# Fitting a minibinder to a DUF4258 protein

The binder covers a patch of helices and connecting loops on a DUF4258 domain-containing protein from Thermaceae, where oily side chains lie among charged ones, many of them arginines. It is a 68-residue minibinder that meets this surface with its second and third helices. Every structure here is computed, and every verdict on binding is a prediction drawn from those structures, not a measurement.

Target sequence: MAGGEEPFDFSTSQIHAWEVERIRQAFRQGRYSIEKHAFRRMMERGIRPNEVRDVVMNGAAVSKDLPGNPRDRRPGINFERTLEDDRRVRVKVSWREGYFVVTTHEVSG

Starting binder: QEEEELLELSEEERERLLRILRKQFRDFLEFMRELKAAGKSGKELEKKLRWFLRFMAEELEYRMRRRR

Backbone model:
């Protein structure tokens, strides 16, 4: 029995506007953290925290990863944005132990 | 000019911010140890340190400003 309120509707892959707004409101209030592996990827690729926030706040919510392959992909919502320097950055926002966390990101370009 | 707004964080908000920053510092130090153990040059280590200082500056500015 996990503690905390789950903010995602994992009964559907459809991304609800209220899910996105909860994430964005939490980001505006600083109520999120950057998970260790996401931090490592940011450092390896030179991605700044302001860029991660830009992707979540101003990018598109492009997919929801559902529970069903828990060892391969953490559930959450993926956001994407092409930055000013043409890098395409993807950021996944998940829920862990009562907080939104940034858990995965990708760079193409 | 924004310093008074930063000092208005509640004690709970301040404690949360410090916990987040301590975790990020700890994760950074762990990664640096791994790079050093993997034989990365001092130049590469310095580059990561510079990145991390900017990382922390951006995190502090954003999280302490909150609504702006």
């Amino acid at each position: 029995m996990a503690g905390g309120e789950e903010p995602f509707d994992f009964s559907t892959s459809q991304i609800h506007a209220w899910e996105v707004e909860r994430i964005r409101q939490a980001f505006r209030q600083g109520r999120y953290s950057i998970e260790k592996h996401a931090f490592r990827r940011m450092m390896e690729r030179g991605i700044r925290p302001n860029e991660v926030r830009d992707v979540v706040m101003n990018g598109a919510a492009v997919s929801k990863d559902l529970p069903g392959n828990p060892r391969d992909r953490r559930p959450g919502i993926n956001f994407e944005r092409t930055l000013e320097d043409d890098r395409r950055v993807r950021v996944k926002v998940s829920w862990r132990e009562g907080y939104f966390v940034v858990t995965t990101h990708e760079v193409s370009g | 000019q924004e310093e008074e707004e930063l000092l208005e964080l509640s004690e709970e908000e301040r404690e949360r911010l410090l916990r987040i920053l301590r975790k990020q510092f700890r994760d950074f130090l762990e990664f640096m140890r791994e790079l050093k153990a993997a034989g990365k040059s001092g130049k590469e280590l310095e580059k990561k340190l510079r990145w991390f200082l900017r990382f922390m500056a951006e995190e502090l500015e954003y999280r302490m400003r909150r609504r702006r």

Each candidate adds mutations to the running best, initially the starting binder, and is compared with it. Mutations always refer to the binder.

## Phe28Trp, Glu30Asp and Phe52Gln

Does predicted binding rise after Phe28Trp, Glu30Asp and Phe52Gln?

No, it falls sharply. Trp28 still meets the target's Phe39 and Met43, and Gln52 still meets Phe39, but the shorter Asp30 gives up a salt bridge to target Lys36. The binder's Lys23 and Gln24 also lose hydrogen bonds to the backbone of target Ile34. Polar glutamine may suit the oily patch poorly, though no mutation can be singled out.

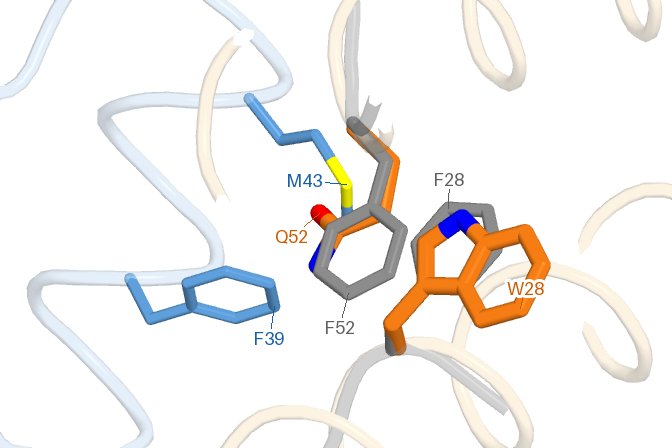
Phe28Trp and Phe52Gln beside target Phe39 and Met43, with old side chains gray, new ones orange and target residues blue. Dashes in these pictures mark polar contacts in a single prediction; only those that persist from model to model count as bonds in the text.

## Trp51Phe

Should I expect Trp51Phe to leave binding intact, or change it?

Expect a change for the better, and this candidate becomes the running best. On helix 3, tryptophan lies against the target's Phe39, Met42, Met43 and Gly46. Phenylalanine keeps Met43 and Gly46, trading the others for Ile47 and Arg48. The binder's Phe31 and Phe52 newly reach target Glu44 and Met43, respectively, while some contacts elsewhere lapse. The smaller ring may let the helices settle more comfortably.

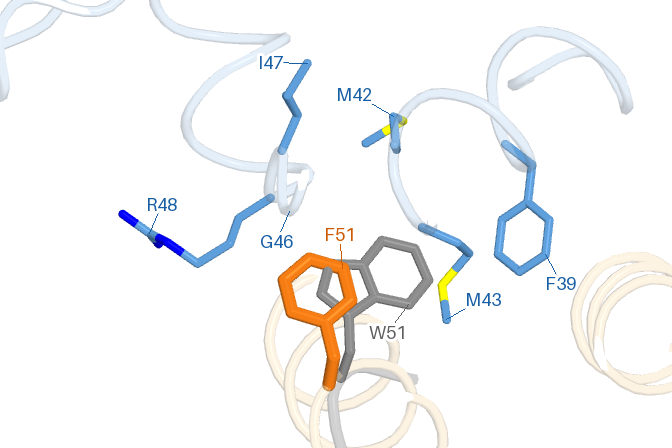
Trp51Phe with target Phe39, Met42, Met43, Gly46, Ile47 and Arg48.

## Arg16Glu, Phe51Ile and Tyr62Trp

With Arg16Glu, Phe51Ile and Tyr62Trp, is the candidate predicted to be stronger or weaker than the running best?

Much weaker. Glu16 removes a like-charge pairing with target Arg31 but loses a hydrogen bond to the backbone of target Gly30. Ile51 retains only target Met43, while Trp62 loses target Tyr32 and the tyrosine's backbone hydrogen bonds. Any of these could contribute.

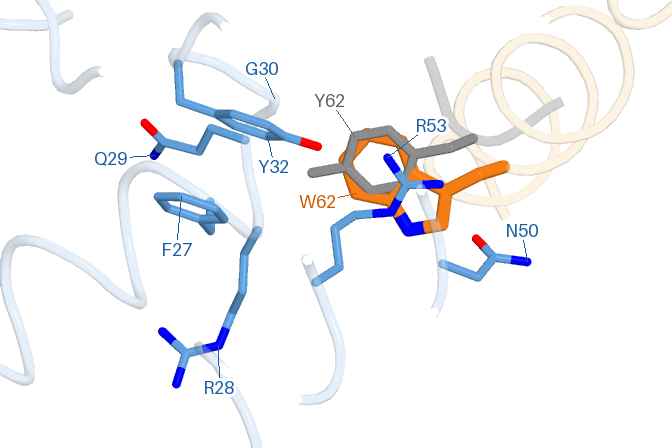
Tyr62Trp near target Phe27, Gly30, Tyr32 and Arg53.

## Tyr62Phe

Can Tyr62Phe be regarded as beneficial for predicted engagement of the target?

No, it is inconsequential and is not kept. Removing the hydroxyl ends hydrogen bonds to the backbone of target Phe27 and Gly30, yet the ring still rests against target Gly30, Tyr32 and Arg53. Those bonds appear dispensable.

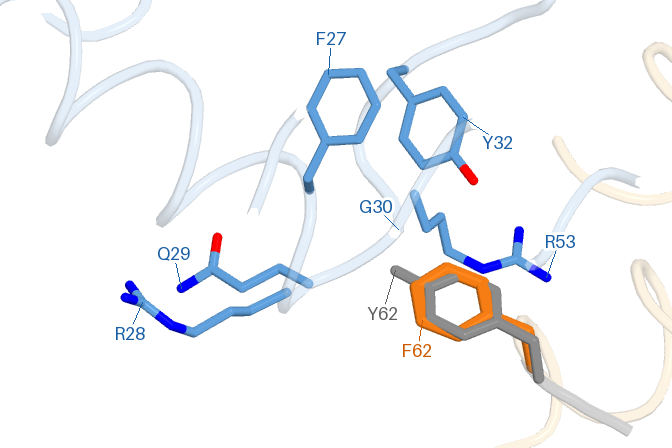
Tyr62Phe near target Phe27, Gly30, Tyr32 and Arg53.

## Phe28Val

Does modelled binding rise after Phe28Val?

No, it drops steeply. From helix 2, phenylalanine spans the target's Phe39 and Met43, whereas valine reaches only Phe39. The binder's Phe51 picks up target Met42, evidently without compensating. Being hydrophobic seems insufficient here: the side chain probably needs enough reach to cover the patch.

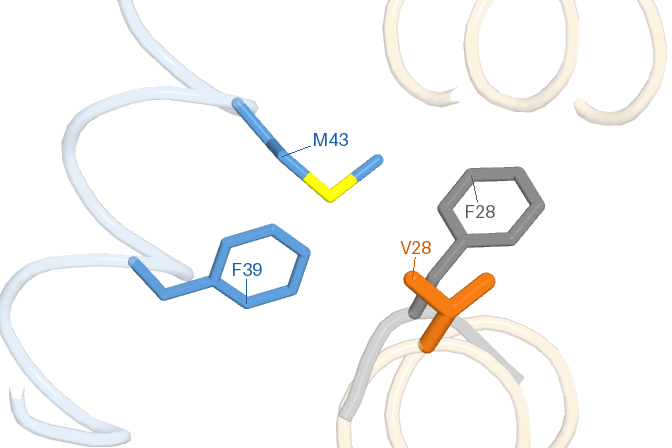
Phe28Val beside target Phe39 and Met43.

## Arg16Phe, Gln24Asn and Phe55Leu

Should I expect Arg16Phe, Gln24Asn and Phe55Leu to preserve binding, or change it?

Expect a change for the worse. Phe16 lies against target Arg31, Tyr32 and Tyr99 but gives up arginine's backbone hydrogen bond, and Asn24 meets target Phe39. Leu55 keeps target Phe39 and Pro49 while losing Met42. Thinner hydrophobic packing is a plausible cause, though this combination cannot establish it.

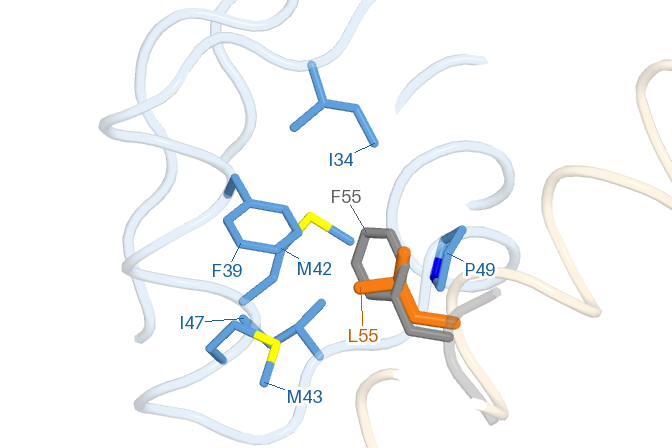
Phe55Leu among target Phe39, Met42 and Pro49.

## Phe31Tyr

Which better describes the Phe31Tyr candidate in the model, a stronger binder or a weaker one?

Neither; it is about equivalent and is set aside. Both rings touch the target's Met43 and Glu44. This helix 2 position borders polar surface, which may explain why a hydroxyl is tolerated.

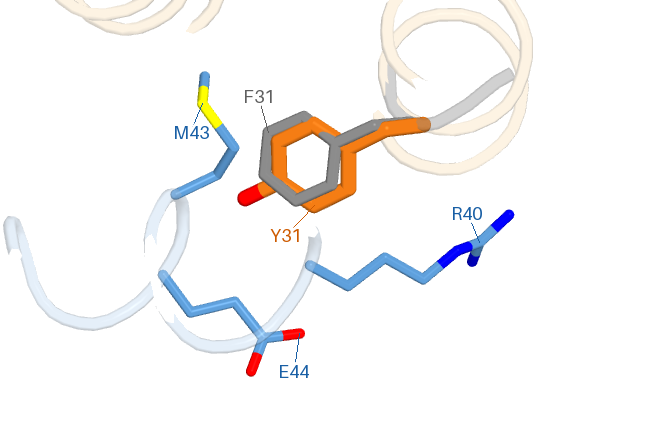
Phe31Tyr beside target Arg40, Met43 and Glu44.

## Phe55Lys, Glu59Met and Arg63Phe

Are Phe55Lys, Glu59Met and Arg63Phe predicted to benefit engagement?

No, they are highly detrimental, and the binder can no longer be placed reliably. Previously, Phe55 covers target Phe39, Met42 and Pro49, Glu59 pairs with target Arg53, and Arg63 hydrogen bonds to the backbone of target Gly30 and Tyr32. The mutations put a charge at the oily site and greasy groups at the polar ones, so several mismatches may add up.

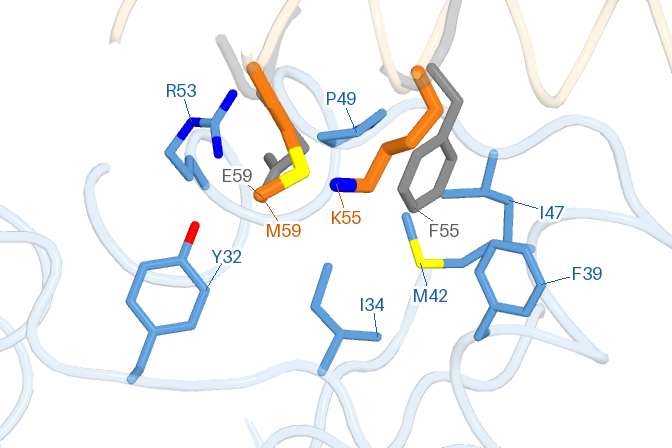
Phe55Lys and Glu59Met, laid onto the earlier design's pose, near target Phe39, Met42, Pro49 and Arg53.

## Phe51Met

Does computed binding rise after Phe51Met?

No, it stays flat, and Phe51 remains. Methionine keeps target Met43 but loses Gly46, Ile47 and Arg48, and the binder's Phe52 slips off target Met43. The contacts do not explain this tolerance. It suggests that the earlier gain owes more to shedding tryptophan's bulk than to phenylalanine's particular contacts.

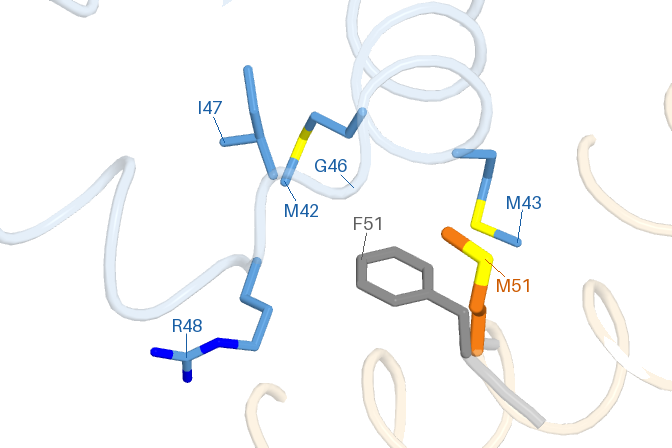
Phe51Met with target Met43, Gly46, Ile47 and Arg48.

## Gln24Asn, Glu30Gln and Phe52Pro

Should I expect binding to survive Gln24Asn, Glu30Gln and Phe52Pro intact?

No, expect it to be far worse, with no dependable placement on the target. Gln30 lacks the charge that pairs with target Lys36, and Pro52 removes a ring from target Phe39 and Met43. Proline also tends to disrupt helices, making it the leading suspect, though it is not tested alone.

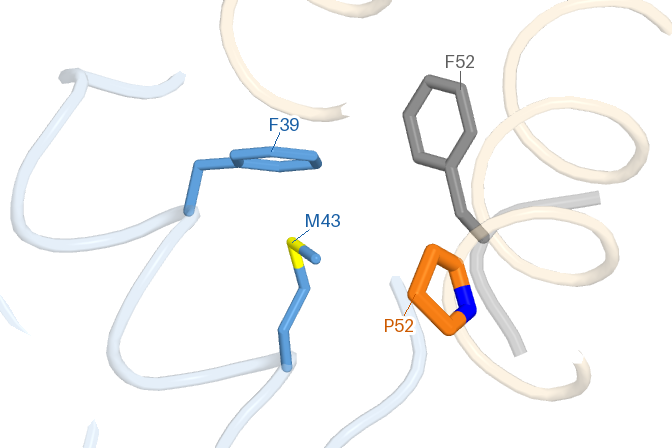
Phe52Pro beside target Phe39 and Met43.

## Gln24Ile, Glu30Asn and Glu34Leu

Do Gln24Ile, Glu30Asn and Glu34Leu make a stronger or a weaker predicted binder?

Neither; the candidate is comparable and is not adopted. Ile24 rests against target Phe39, which glutamine only grazes, while the salt bridges from Glu30 and Glu34 to target Lys36 and Arg40 disappear. Either those bridges contribute little, or the new packing offsets their loss.

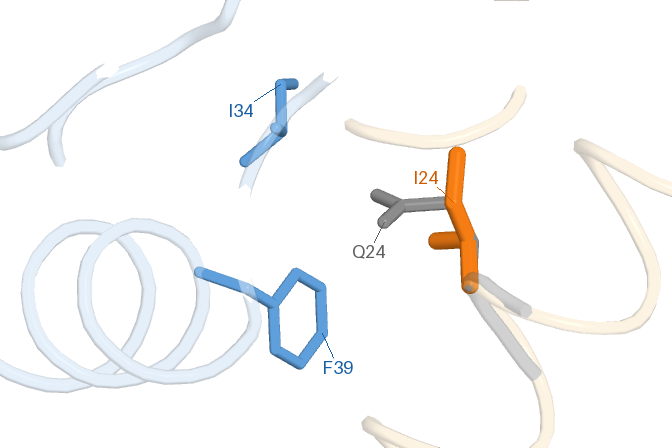
Gln24Ile near target Ile34 and Phe39.

## Glu58Asn

Can Glu58Asn be counted as beneficial in the prediction?

No, it makes little difference, and Glu58 stays. Asparagine gives up the salt bridge to target Arg48 and the hydrogen bond to the side chain of target Asn50. It keeps the bond to that residue's backbone and adds one to target Arg53. A neutral polar group seems able to serve here.

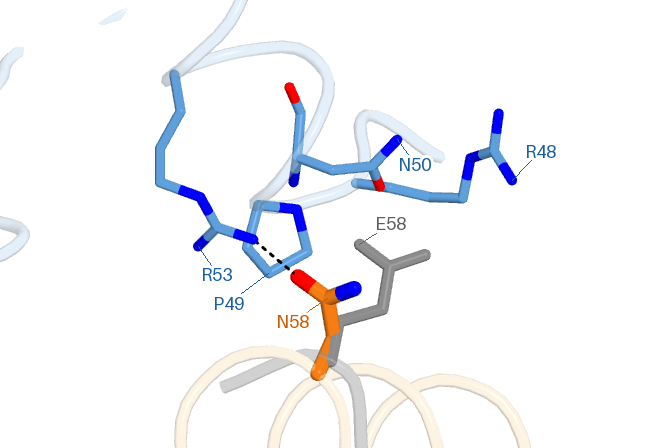
Glu58Asn with target Arg48, Pro49, Asn50 and Arg53.

## Gln24Leu, Asp27Tyr and Tyr62Phe

Does predicted binding rise after Gln24Leu, Asp27Tyr and Tyr62Phe?

Yes, it rises, and all three enter the running best. Leu24 settles against target Phe39. Tyr27 keeps aspartate's contacts with target Lys36 and Phe39 and extends to Glu35. Phe62 retains the ring's packing without its hydrogen bonds. Since Tyr62Phe alone is neutral, the gain probably comes from helix 2, perhaps through fuller burial of target Phe39, but the shares of Leu24 and Tyr27 are unresolved.

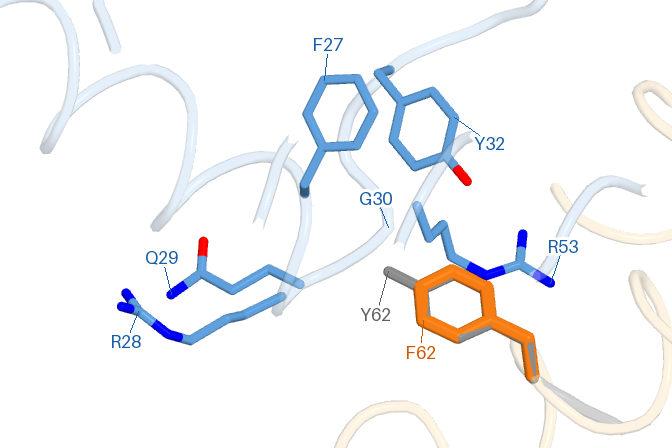
Tyr62Phe near target Phe27, Gly30, Tyr32 and Arg53.

## Arg66Gln

Should I expect Arg66Gln to leave binding as it is, or change it?

Expect it to stay much the same, so Arg66 remains. Arginine in the binder's tail has no lasting partner, whereas glutamine hydrogen bonds to the backbone of target Arg28 and touches Gln29. Meanwhile the binder's Arg63 loses its bond to target Tyr32, so the changes may cancel.

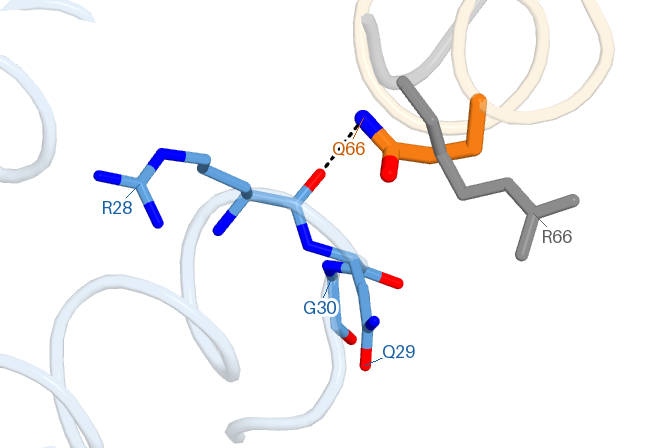
Arg66Gln near target Arg28, Gln29 and Gly30.

## Glu34Asp

Is the Glu34Asp candidate modelled as stronger or weaker than the running best?

Neither; it is equivalent and is not carried forward. The shorter acid still forms the salt bridge to target Arg40, which the binder's Phe31 now also touches. Side-chain length appears to matter little here.

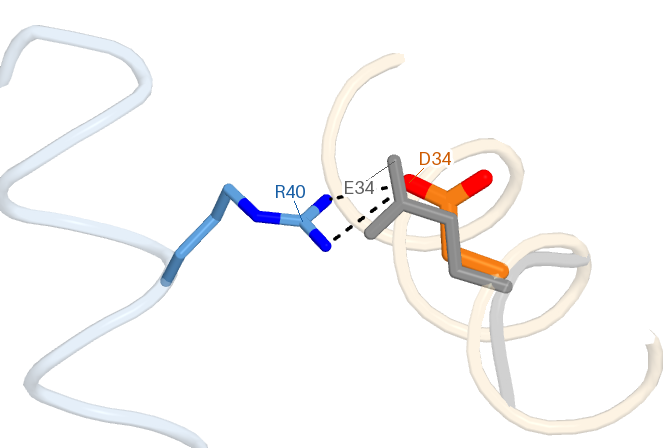
Glu34Asp with target Arg40.

## Phe51Tyr, Glu58Leu and Phe62Trp

Can Phe51Tyr, Glu58Leu and Phe62Trp be regarded as helping predicted engagement?

No, they harm it greatly. Tyr51 trades packing against target Ile47 and Arg48 for hydrogen bonds to their backbone. Leu58 loses the salt bridge to target Arg48 and the hydrogen bonds to Asn50, while Trp62 keeps the same neighbors. Leaving polar groups unpartnered may be costly. Trp62 also appears in an earlier steep decline, but never alone.

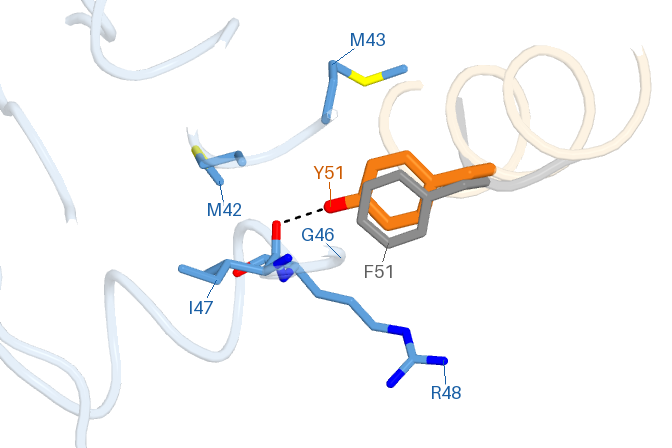
Phe51Tyr with target Met43, Gly46, Ile47 and Arg48.

## Lys23His, Tyr27Ile and Phe62Leu

Does computed binding climb after Lys23His, Tyr27Ile and Phe62Leu?

No, it falls. His23 gains a hydrogen bond to the backbone of target Ile34, but Ile27 no longer reaches target Glu35. Leu62 leaves target Gly30 and Tyr32 for Pro49 and Asn50, and the binder's Glu59 loses its salt bridge to target Arg53. Removing either aromatic ring could be responsible.

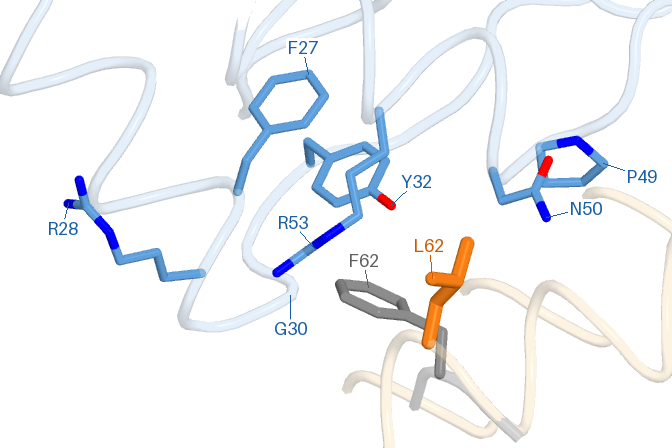
Phe62Leu among target Gly30, Tyr32, Pro49, Asn50 and Arg53.

## Leu6Ile

Should I expect Leu6Ile to alter binding, or leave it intact?

Expect it to remain intact; Leu6 is retained. Neither side chain at this helix 1 position makes sustained contact with the target, so there is probably little for the swap to affect.

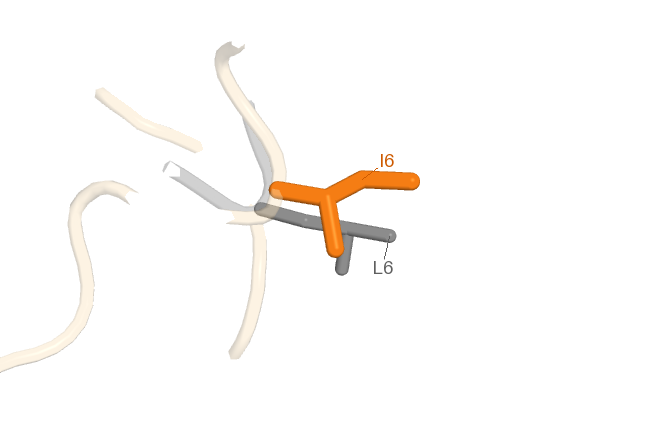
Leu6Ile, with no target residue close enough to be drawn.

## Phe55Asn

Which better describes the Phe55Asn candidate, a stronger predicted binder or a weaker one?

A weaker one. Phenylalanine nestles among the target's Ile34, Phe39, Met42 and Pro49, whereas small, polar asparagine retains only Pro49. The binder's Glu58 also loses contact with that proline. This site appears to need a large nonpolar group, consistent with the declines of the candidates containing Leu55 and Lys55.

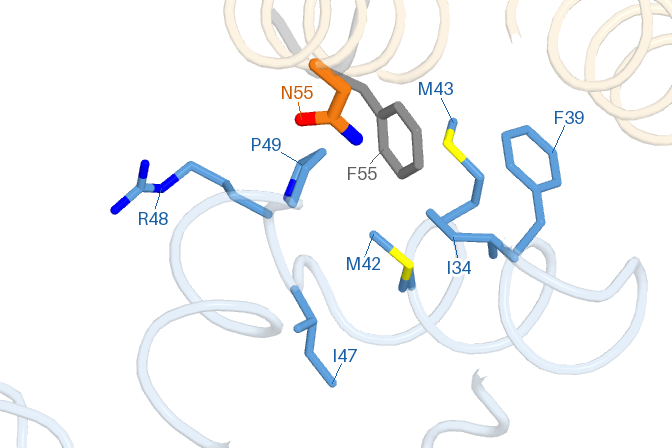
Phe55Asn among target Ile34, Phe39, Met42 and Pro49.

## The resulting design

The overall best carries Gln24Leu, Asp27Tyr, Trp51Phe and Tyr62Phe. It is predicted to bind better than the starting binder, with a confidently modelled interface.

Its sequence: QEEEELLELSEEERERLLRILRKLFRYFLEFMRELKAAGKSGKELEKKLRFFLRFMAEELEFRMRRRR

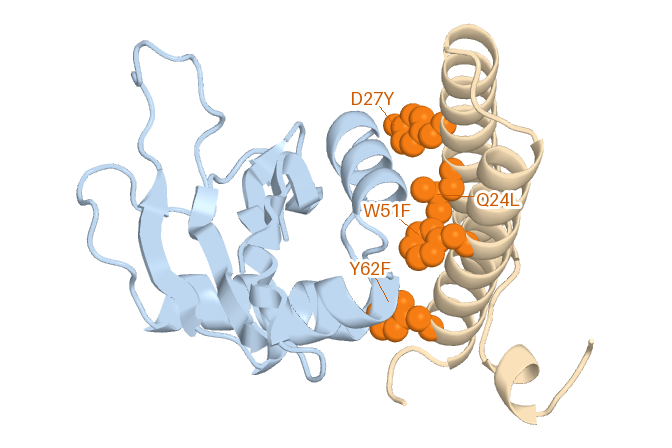
The final complex, with the target pale blue, the binder pale orange and side chains that differ from the start as orange spheres.

## What this target wants

The predictions favor hydrophobic cover over the target's Phe39, Met42, Met43 and Pro49. The binder's Phe28 and Phe55 have the clearest support, since shrinking either alone lowers predicted binding. Binder position 51 does better with phenylalanine or methionine than tryptophan, and position 31 accepts phenylalanine or tyrosine. Leu24 and Tyr27 are favored together, and Phe52 and a phenylalanine or tyrosine at 62 are worth keeping, though the evidence for these comes largely from combined mutations.

The polar rim looks more forgiving. Binder position 58 accepts glutamate or asparagine, both hydrogen bonding to target Asn50, and the salt bridges from binder positions 30 and 34 can go when Ile24 comes with the change. The binder's Glu59 and Arg63 are sensible to retain, although neither is tested alone.

The predictions argue against small or polar side chains over the oily center. More tentatively, they disfavor proline within helix 3, leucine at binder position 58 and tryptophan at 62. An added hydrogen bond is no guarantee of better predicted binding.